Client: The site I am looking at has a proline in a loop just past a short helix, with the binder gathered around it. The target is dihydrofolate reductase from Eubacteriales, and the binder is a nanobody.

The target sequence is: MLSIIVAIAKNNVIGNDNKLIWHISEDLKRFKEITSGKTIVMGRKTFESLPGVLPNRKHIILTRDKNFKVNSECVEIIYDFDELLNKYKNSDDEVFIIGGGEIYKQLLPYSNKLYLTKINKDFDGDTYFPQINYNDFKIDYESDVITDEKSGLEYKFINLSRLS

The starting nanobody is: QVQLVESGGGLVQAGGSLRLSCAASGRDAGNVAMAWFRQAPGKEREFVAAVTVYGSTNYADSVKGRFTISRDNAKNTVFLQMNSLKPEDTAVYYCAANKWFGLGRDEDFYDYWGQGTQVTVSS

Computed backbone of the complex, before any changes:
Amino acid sequence: MLSIIVAIAKNNVIGNDNKLIWHISEDLKRFKEITSGKTIVMGRKTFESLPGVLPNRKHIILTRDKNFKVNSECVEIIYDFDELLNKYKNSDDEVFIIGGGEIYKQLLPYSNKLYLTKINKDFDGDTYFPQINYNDFKIDYESDVITDEKSGLEYKFINLSRLS
Amino acid sequence: QVQLVESGGGLVQAGGSLRLSCAASGRDAGNVAMAWFRQAPGKEREFVAAVTVYGSTNYADSVKGRFTISRDNAKNTVFLQMNSLKPEDTAVYYCAANKWFGLGRDEDFYDYWGQGTQVTVSS
Repeated sequence: MLSIIVAIAKNNVIGNDNKLIWHISEDLKRFKEITSGKTIVMGRKTFESLPGVLPNRKHIILTRDKNFKVNSECVEIIYDFDELLNKYKNSDDEVFIIGGGEIYKQLLPYSNKLYLTKINKDFDGDTYFPQINYNDFKIDYESDVITDEKSGLEYKFINLSRLS
Repeated sequence: QVQLVESGGGLVQAGGSLRLSCAASGRDAGNVAMAWFRQAPGKEREFVAAVTVYGSTNYADSVKGRFTISRDNAKNTVFLQMNSLKPEDTAVYYCAANKWFGLGRDEDFYDYWGQGTQVTVSS
């Protein structure tokens, strides 16, 4: 089954030039805990912006570029969107979409769970998360507002499950 | 776990060039983003440049067009080519690494640090 994990600014920004534009240590901890031992799905530019392969995770890169290759046992490349859906949409394994913006847009309609970090501040950016129709989801968990000590940013965690 | 060793610092005339190296070793050395930071006397440490294993880069505006970051993945070594050096480039230059954020500019993204190498640009 497909899940999304994403941090979203108040104005729906999720990135700028494929780079992180905020640092919230509890959000990184949440990402690590939720995706540990799982499969993560991303576009090519998101993969190339990672430091390297992330520990203890299988990486799936979705790209139409048939010449793109990565020599790593923990990386699989899928060249066809329908191939990804056929393999993972109805799988018992939870697979996490981690971006970028085009991948989120394409896979949001097929995602059963959303793991959101909502940051209560507008940011300048070039990449946006698609609008969520909240009527399609129920809230499984919603944290209190949390203040990040270093940055002073206020945020909350919200987990959603698709109703149908 | 990553250990970082910088080299190549020194004294150079304004307008000159210098090349810094940072060798990474340890279990995770092949899977870290690497960055350069610098700290001038009496100033806060500031971001200079970063590079991922896959070659994506990020530069501070103050060094764009003058500095080039690169890496040799076979040796787990990152280089900073510094051209058109100015007296305001005088600082201790630190190599840093992280396993989770590819191109972060905030020093708190980086878990591993070298001891630093001095660069002095004479006017």

How do they meet?

Consultant: All structures and binding effects here are computed, and none is measured. Numbering runs sequentially along each chain, without an antibody scheme. The proline is target P51, touched by binder A33, T52 and V53. CDR1 and CDR2 form hydrogen bonds to the target backbone at E48, P51 and V53, while CDR3 reaches target L20, H23, L28, P55 and K150, among others. Each mutant is compared with the working design, the best one so far.

Client: What does G104->Q do in CDR3?

Consultant: It ranks lower, so the glycine stays. Binder G104 has no steady contact with the target, and glutamine only grazes target L20. The side chain gains very little, and the loop may miss the backbone freedom of glycine.

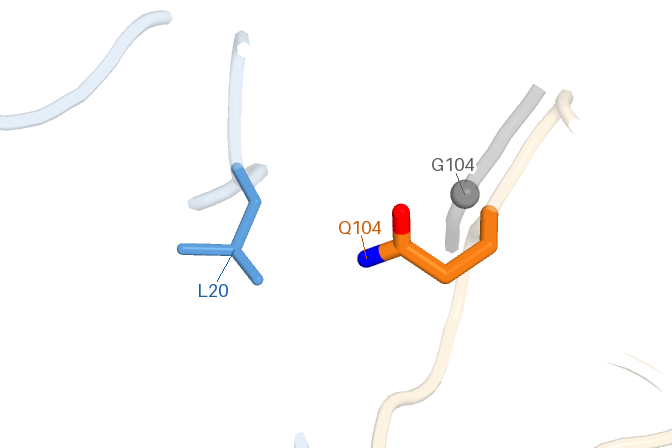
G104->Q is shown near target L20, with the old side chain in gray, the new one in orange and target residues in blue. Dashes in these pictures mark polar contacts in a single prediction; a bond that most other predictions lack is treated as absent in the text.

Client: And Y54->L in CDR2?

Consultant: The modelled interaction gets weaker, and tyrosine is kept. Its ring lies against target F47, E48 and G52. Leucine still meets F47 and E48 but loses G52, which suggests that a shorter, branched side chain covers this patch less well.

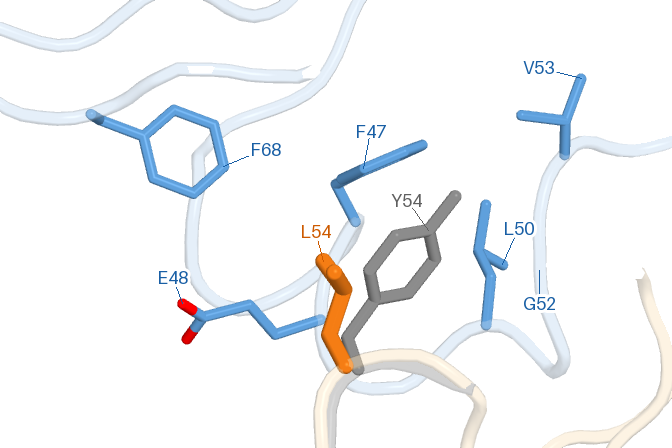
Y54->L is shown with target F47, E48, G52 and their neighbors.

Client: How does N58->L fare, also in CDR2?

Consultant: It is a poorer predicted binder and is set aside. Both asparagine and leucine rest against target K19, and the mutant even adds a contact between binder K99 and target P55. The contacts do not explain the drop, though a polar amide may be more comfortable beside a lysine.

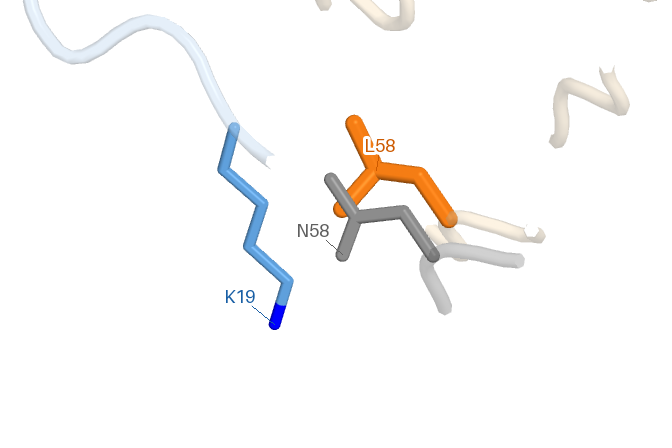
N58->L is shown beside target K19.

Client: What about T52->M in the same loop?

Consultant: It ranks about level, so the working design is unchanged. Threonine forms a hydrogen bond to the backbone of target E48 and touches S49, L50 and P51. Methionine has no hydroxyl and retains only S49 and L50. Binder Y54 trades target E48 for target V53, and binder N58 and L103 leave target K19. The interface seems to rearrange around the longer side chain without net benefit.

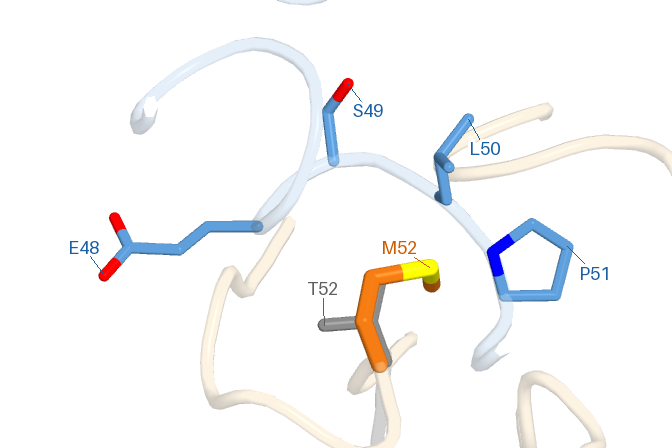
T52->M is shown with target E48, S49, L50 and P51.

Client: What happens with Y54->E?

Consultant: This mutant is far inferior by the score and is dropped. Tyrosine's contacts with target F47, E48 and G52 give way to a complex that cannot be placed reliably. Any explanation is therefore tentative, but glutamate would remove the ring and put a negative charge beside target E48.

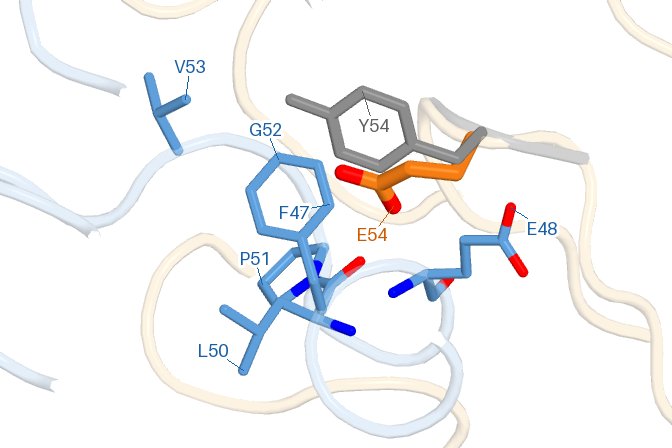
Y54->E is laid onto the earlier design's pose, near target F47, E48 and G52.

Client: And Y54->R?

Consultant: It ranks higher and becomes the working design. Arginine keeps target F47 and E48, gives up G52 and reaches F68. Its long chain and flat guanidinium group plausibly suit these aromatic neighbors. The positive charge may also be welcome near E48, although no salt bridge is predicted.

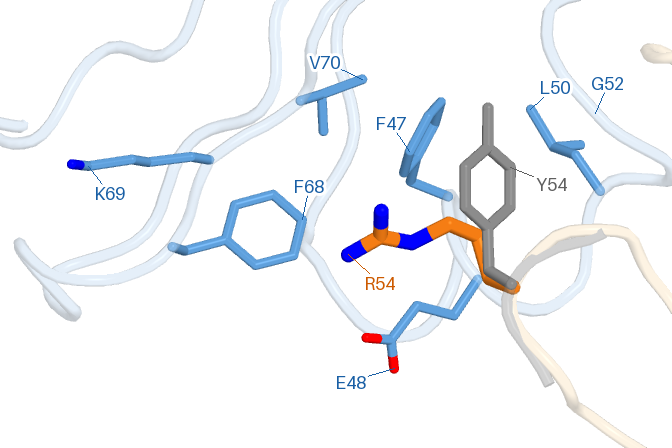
Y54->R is shown with target F47, E48, F68 and surrounding residues.

Client: What does K99->R do in CDR3?

Consultant: The modelled interaction gets stronger, and R99 is carried forward with R54. Lysine only brushes target P51, L54 and P55, whereas arginine settles against P55 and forms a hydrogen bond to the backbone of target V53. Elsewhere, binder F109 gains target L20, while binder D106 loses a salt bridge with target K150. Arginine's extra reach and hydrogen-bond donors probably help it engage this loop.

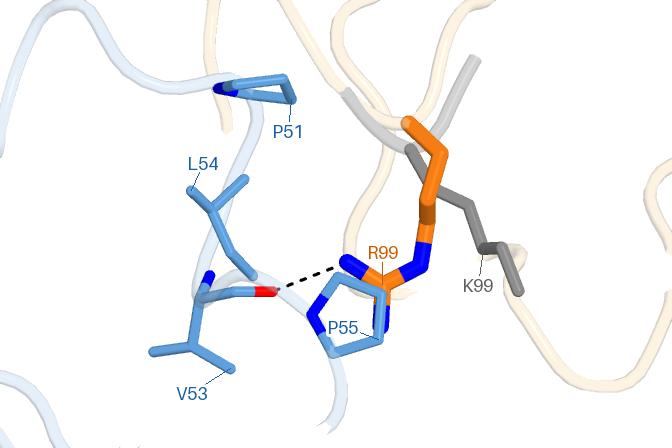
K99->R is shown with target P51, V53, L54 and P55.

Client: How about R99->Y?

Consultant: It ranks much lower, so arginine remains. No dependable pose emerges to compare with arginine's bond to target V53 and its contact with P55. A rigid, uncharged ring may be unable to follow the path of a long, flexible basic side chain.

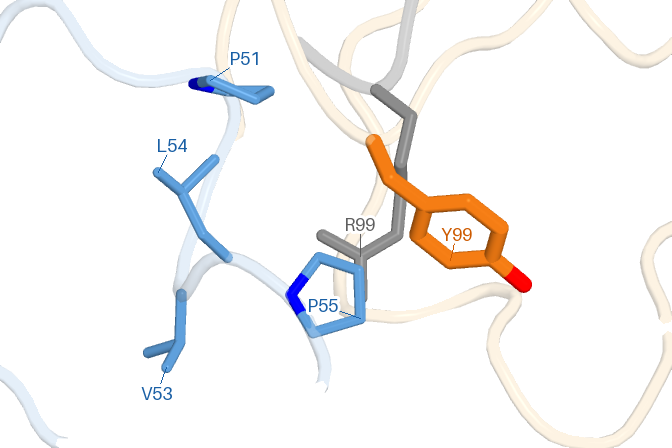
R99->Y is shown with target P51, V53, L54 and P55.

Client: What comes of N31->T in CDR1?

Consultant: The result is a much poorer predicted binder, and it is not kept. Asparagine forms a hydrogen bond to the backbone of target V53, while threonine only skims target P51, G52 and V53. Binder R99 loses its own bond to that backbone too. Threonine is polar, but its hydroxyl sits closer to the main chain and probably cannot reach where the amide does.

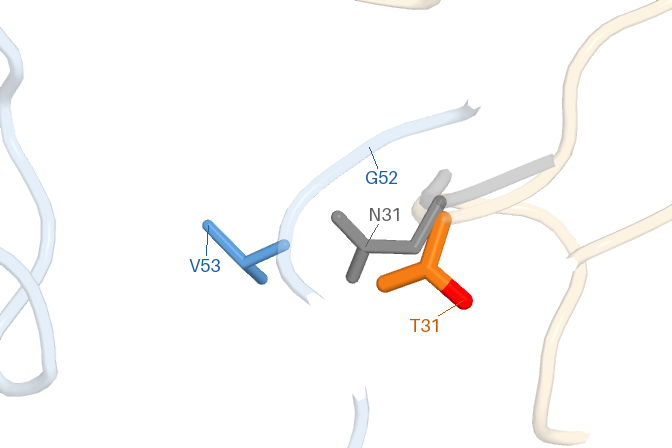
N31->T is shown beside target G52 and V53.

Client: And N31->I?

Consultant: The modelled interaction gets far weaker, and N31 stays. The model finds no trustworthy placement for this mutant. Isoleucine's side chain cannot make asparagine's hydrogen bond to target V53 and, like threonine, it branches next to the backbone. Both results suggest that the amide's shape and bonding matter here.

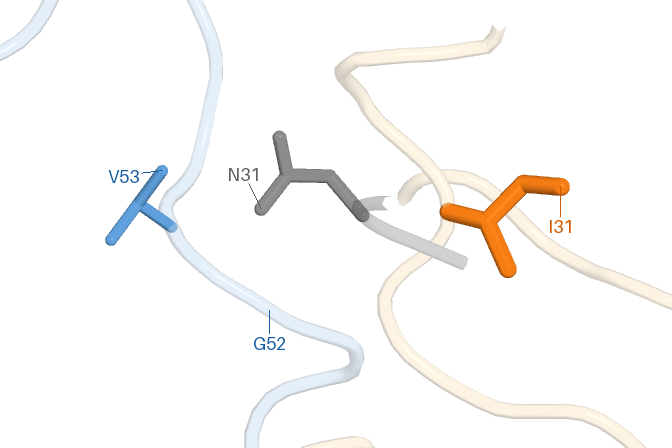
N31->I is laid onto the earlier design's pose, beside target G52 and V53.

Client: What is the effect of R99->E?

Consultant: It is far inferior by the score and is discarded. Glutamate loses the bond to target V53 and makes only glancing contact with target P51, L54 and P55. The disturbance extends to CDR2, where binder T52 loses its bond to target E48 and its contacts with S49 and L50. A shorter, acidic side chain cannot donate a hydrogen bond as arginine does, and it seems to unsettle the wider fit.

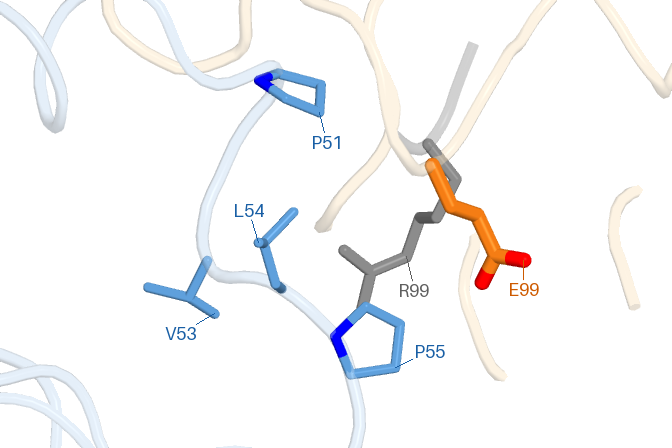
R99->E is shown with target P51, V53, L54 and P55.

Client: How does F101->V do in CDR3?

Consultant: It is a better predicted binder, and V101 joins the working design. Phenylalanine touches target L20 and L28, while valine keeps only L20. Binder D106 gains a hydrogen bond to target H23 and recovers its salt bridge with K150. In exchange, binder R99 loses its bond to target V53, W100 leaves target L54, and F109 leaves target L20. The smaller side chain may let CDR3 resettle so that the new polar contacts outweigh those losses.

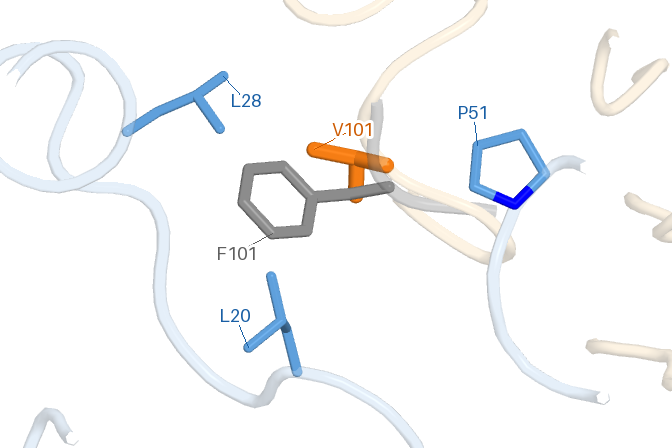
F101->V is shown with target L20, L28 and P51.

Client: What about R54->K in CDR2?

Consultant: That ranks far lower, and R54 is retained. Lysine keeps target F47 and E48 but loses F68. Binder R99 regains its bond to target V53 and F109 returns to target L20, without rescuing the mutant. Positive charge alone therefore seems insufficient. Considering tyrosine, leucine and glutamate as well, I infer that this position favors a long side chain with a broad, flat end and no negative charge.

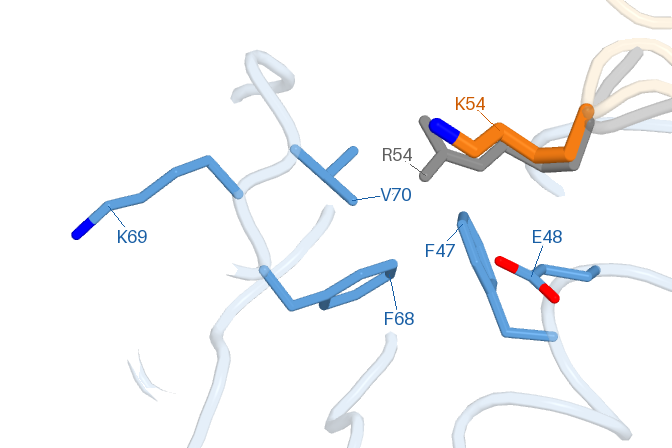
R54->K is shown with target F47, E48, F68, K69 and V70.

Client: And W100->V in CDR3?

Consultant: The modelled interaction becomes much weaker, so tryptophan stays. Its large ring system spans target L28, K32, P55 and R57, and valine reaches only L28. Binder N31 picks up target G52, but binder R54 loses target F68. Tryptophan can cover both nonpolar residues and the hydrocarbon stems of basic ones, and valine is probably too small to replace it.

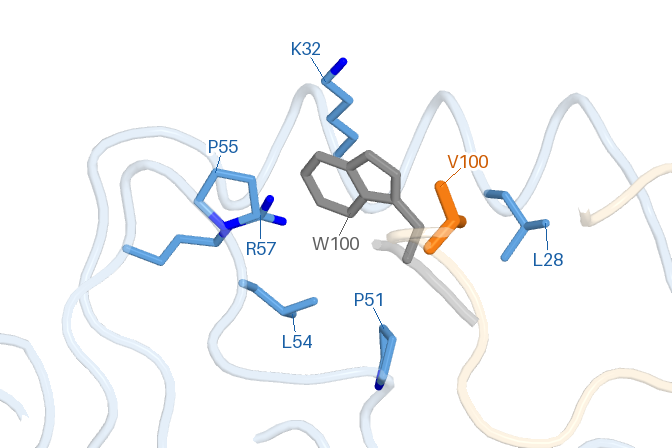
W100->V is shown with target L28, K32, P55, R57 and nearby residues.

Client: What does G102->L do in that loop?

Consultant: It is a far poorer predicted binder and is left out. Glycine lies lightly against target S49, L50 and P51. Leucine makes firmer contact with target L20, S49 and L50, and binder F109 gains target L20 and W22. However, binder R54 loses target F68, S56 loses its bond to the backbone of target E48, and D106 loses its bond to target H23. The added bulk may act as a wedge, gaining local contact while displacing other parts of the interface.

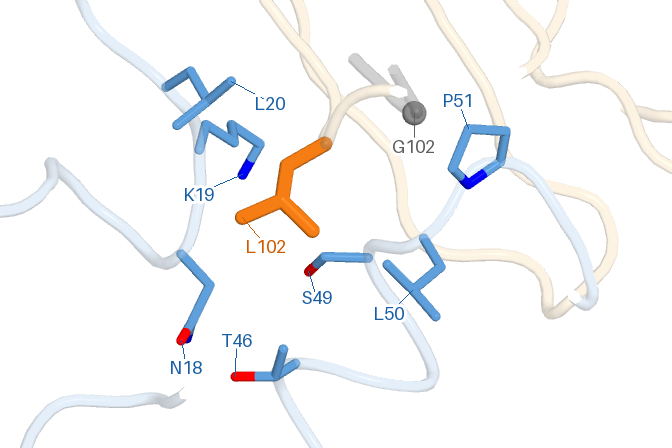
G102->L is shown with target L20, S49, L50, P51 and their neighbors.

Client: Which design comes out best overall?

Consultant: The one carrying Y54->R, K99->R and F101->V. It ranks far higher than the start, and its interface is predicted with confidence.

Its sequence is: QVQLVESGGGLVQAGGSLRLSCAASGRDAGNVAMAWFRQAPGKEREFVAAVTVRGSTNYADSVKGRFTISRDNAKNTVFLQMNSLKPEDTAVYYCAANRWVGLGRDEDFYDYWGQGTQVTVSS

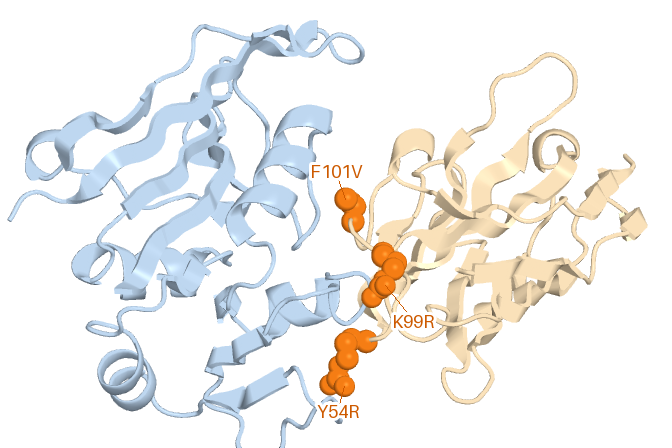
The final complex is shown with the target in pale blue, the binder in pale orange and the side chains that differ from the start as orange spheres.

Client: So what does this target want from a binder?

Consultant: The predictions favor hydrogen bonds to the target backbone around P51, supported by well-fitted side chains on either side. Binder N31 supplies an amide for target V53, T52 and S56 offer hydroxyls to target E48, and binder V53 pairs its backbone with P51. Position 52 also tolerates methionine, without gain.

Arginine is the favored residue at binder position 54, against target F47, E48 and F68, and at 99, against target P55. In CDR3, the predictions favor a large aromatic at 100 and the smaller valine over phenylalanine at 101. The aspartates at binder 106 and 108 pair with target K150, and D106 also bonds to H23, though no mutant tests them directly.

The predictions argue against threonine or isoleucine at binder 31, leucine, lysine or glutamate at 54, leucine at 58, tyrosine or glutamate at 99, and shrinking W100. They also favor keeping the glycines at 102 and 104, where the larger side chains tried add contact yet rank lower.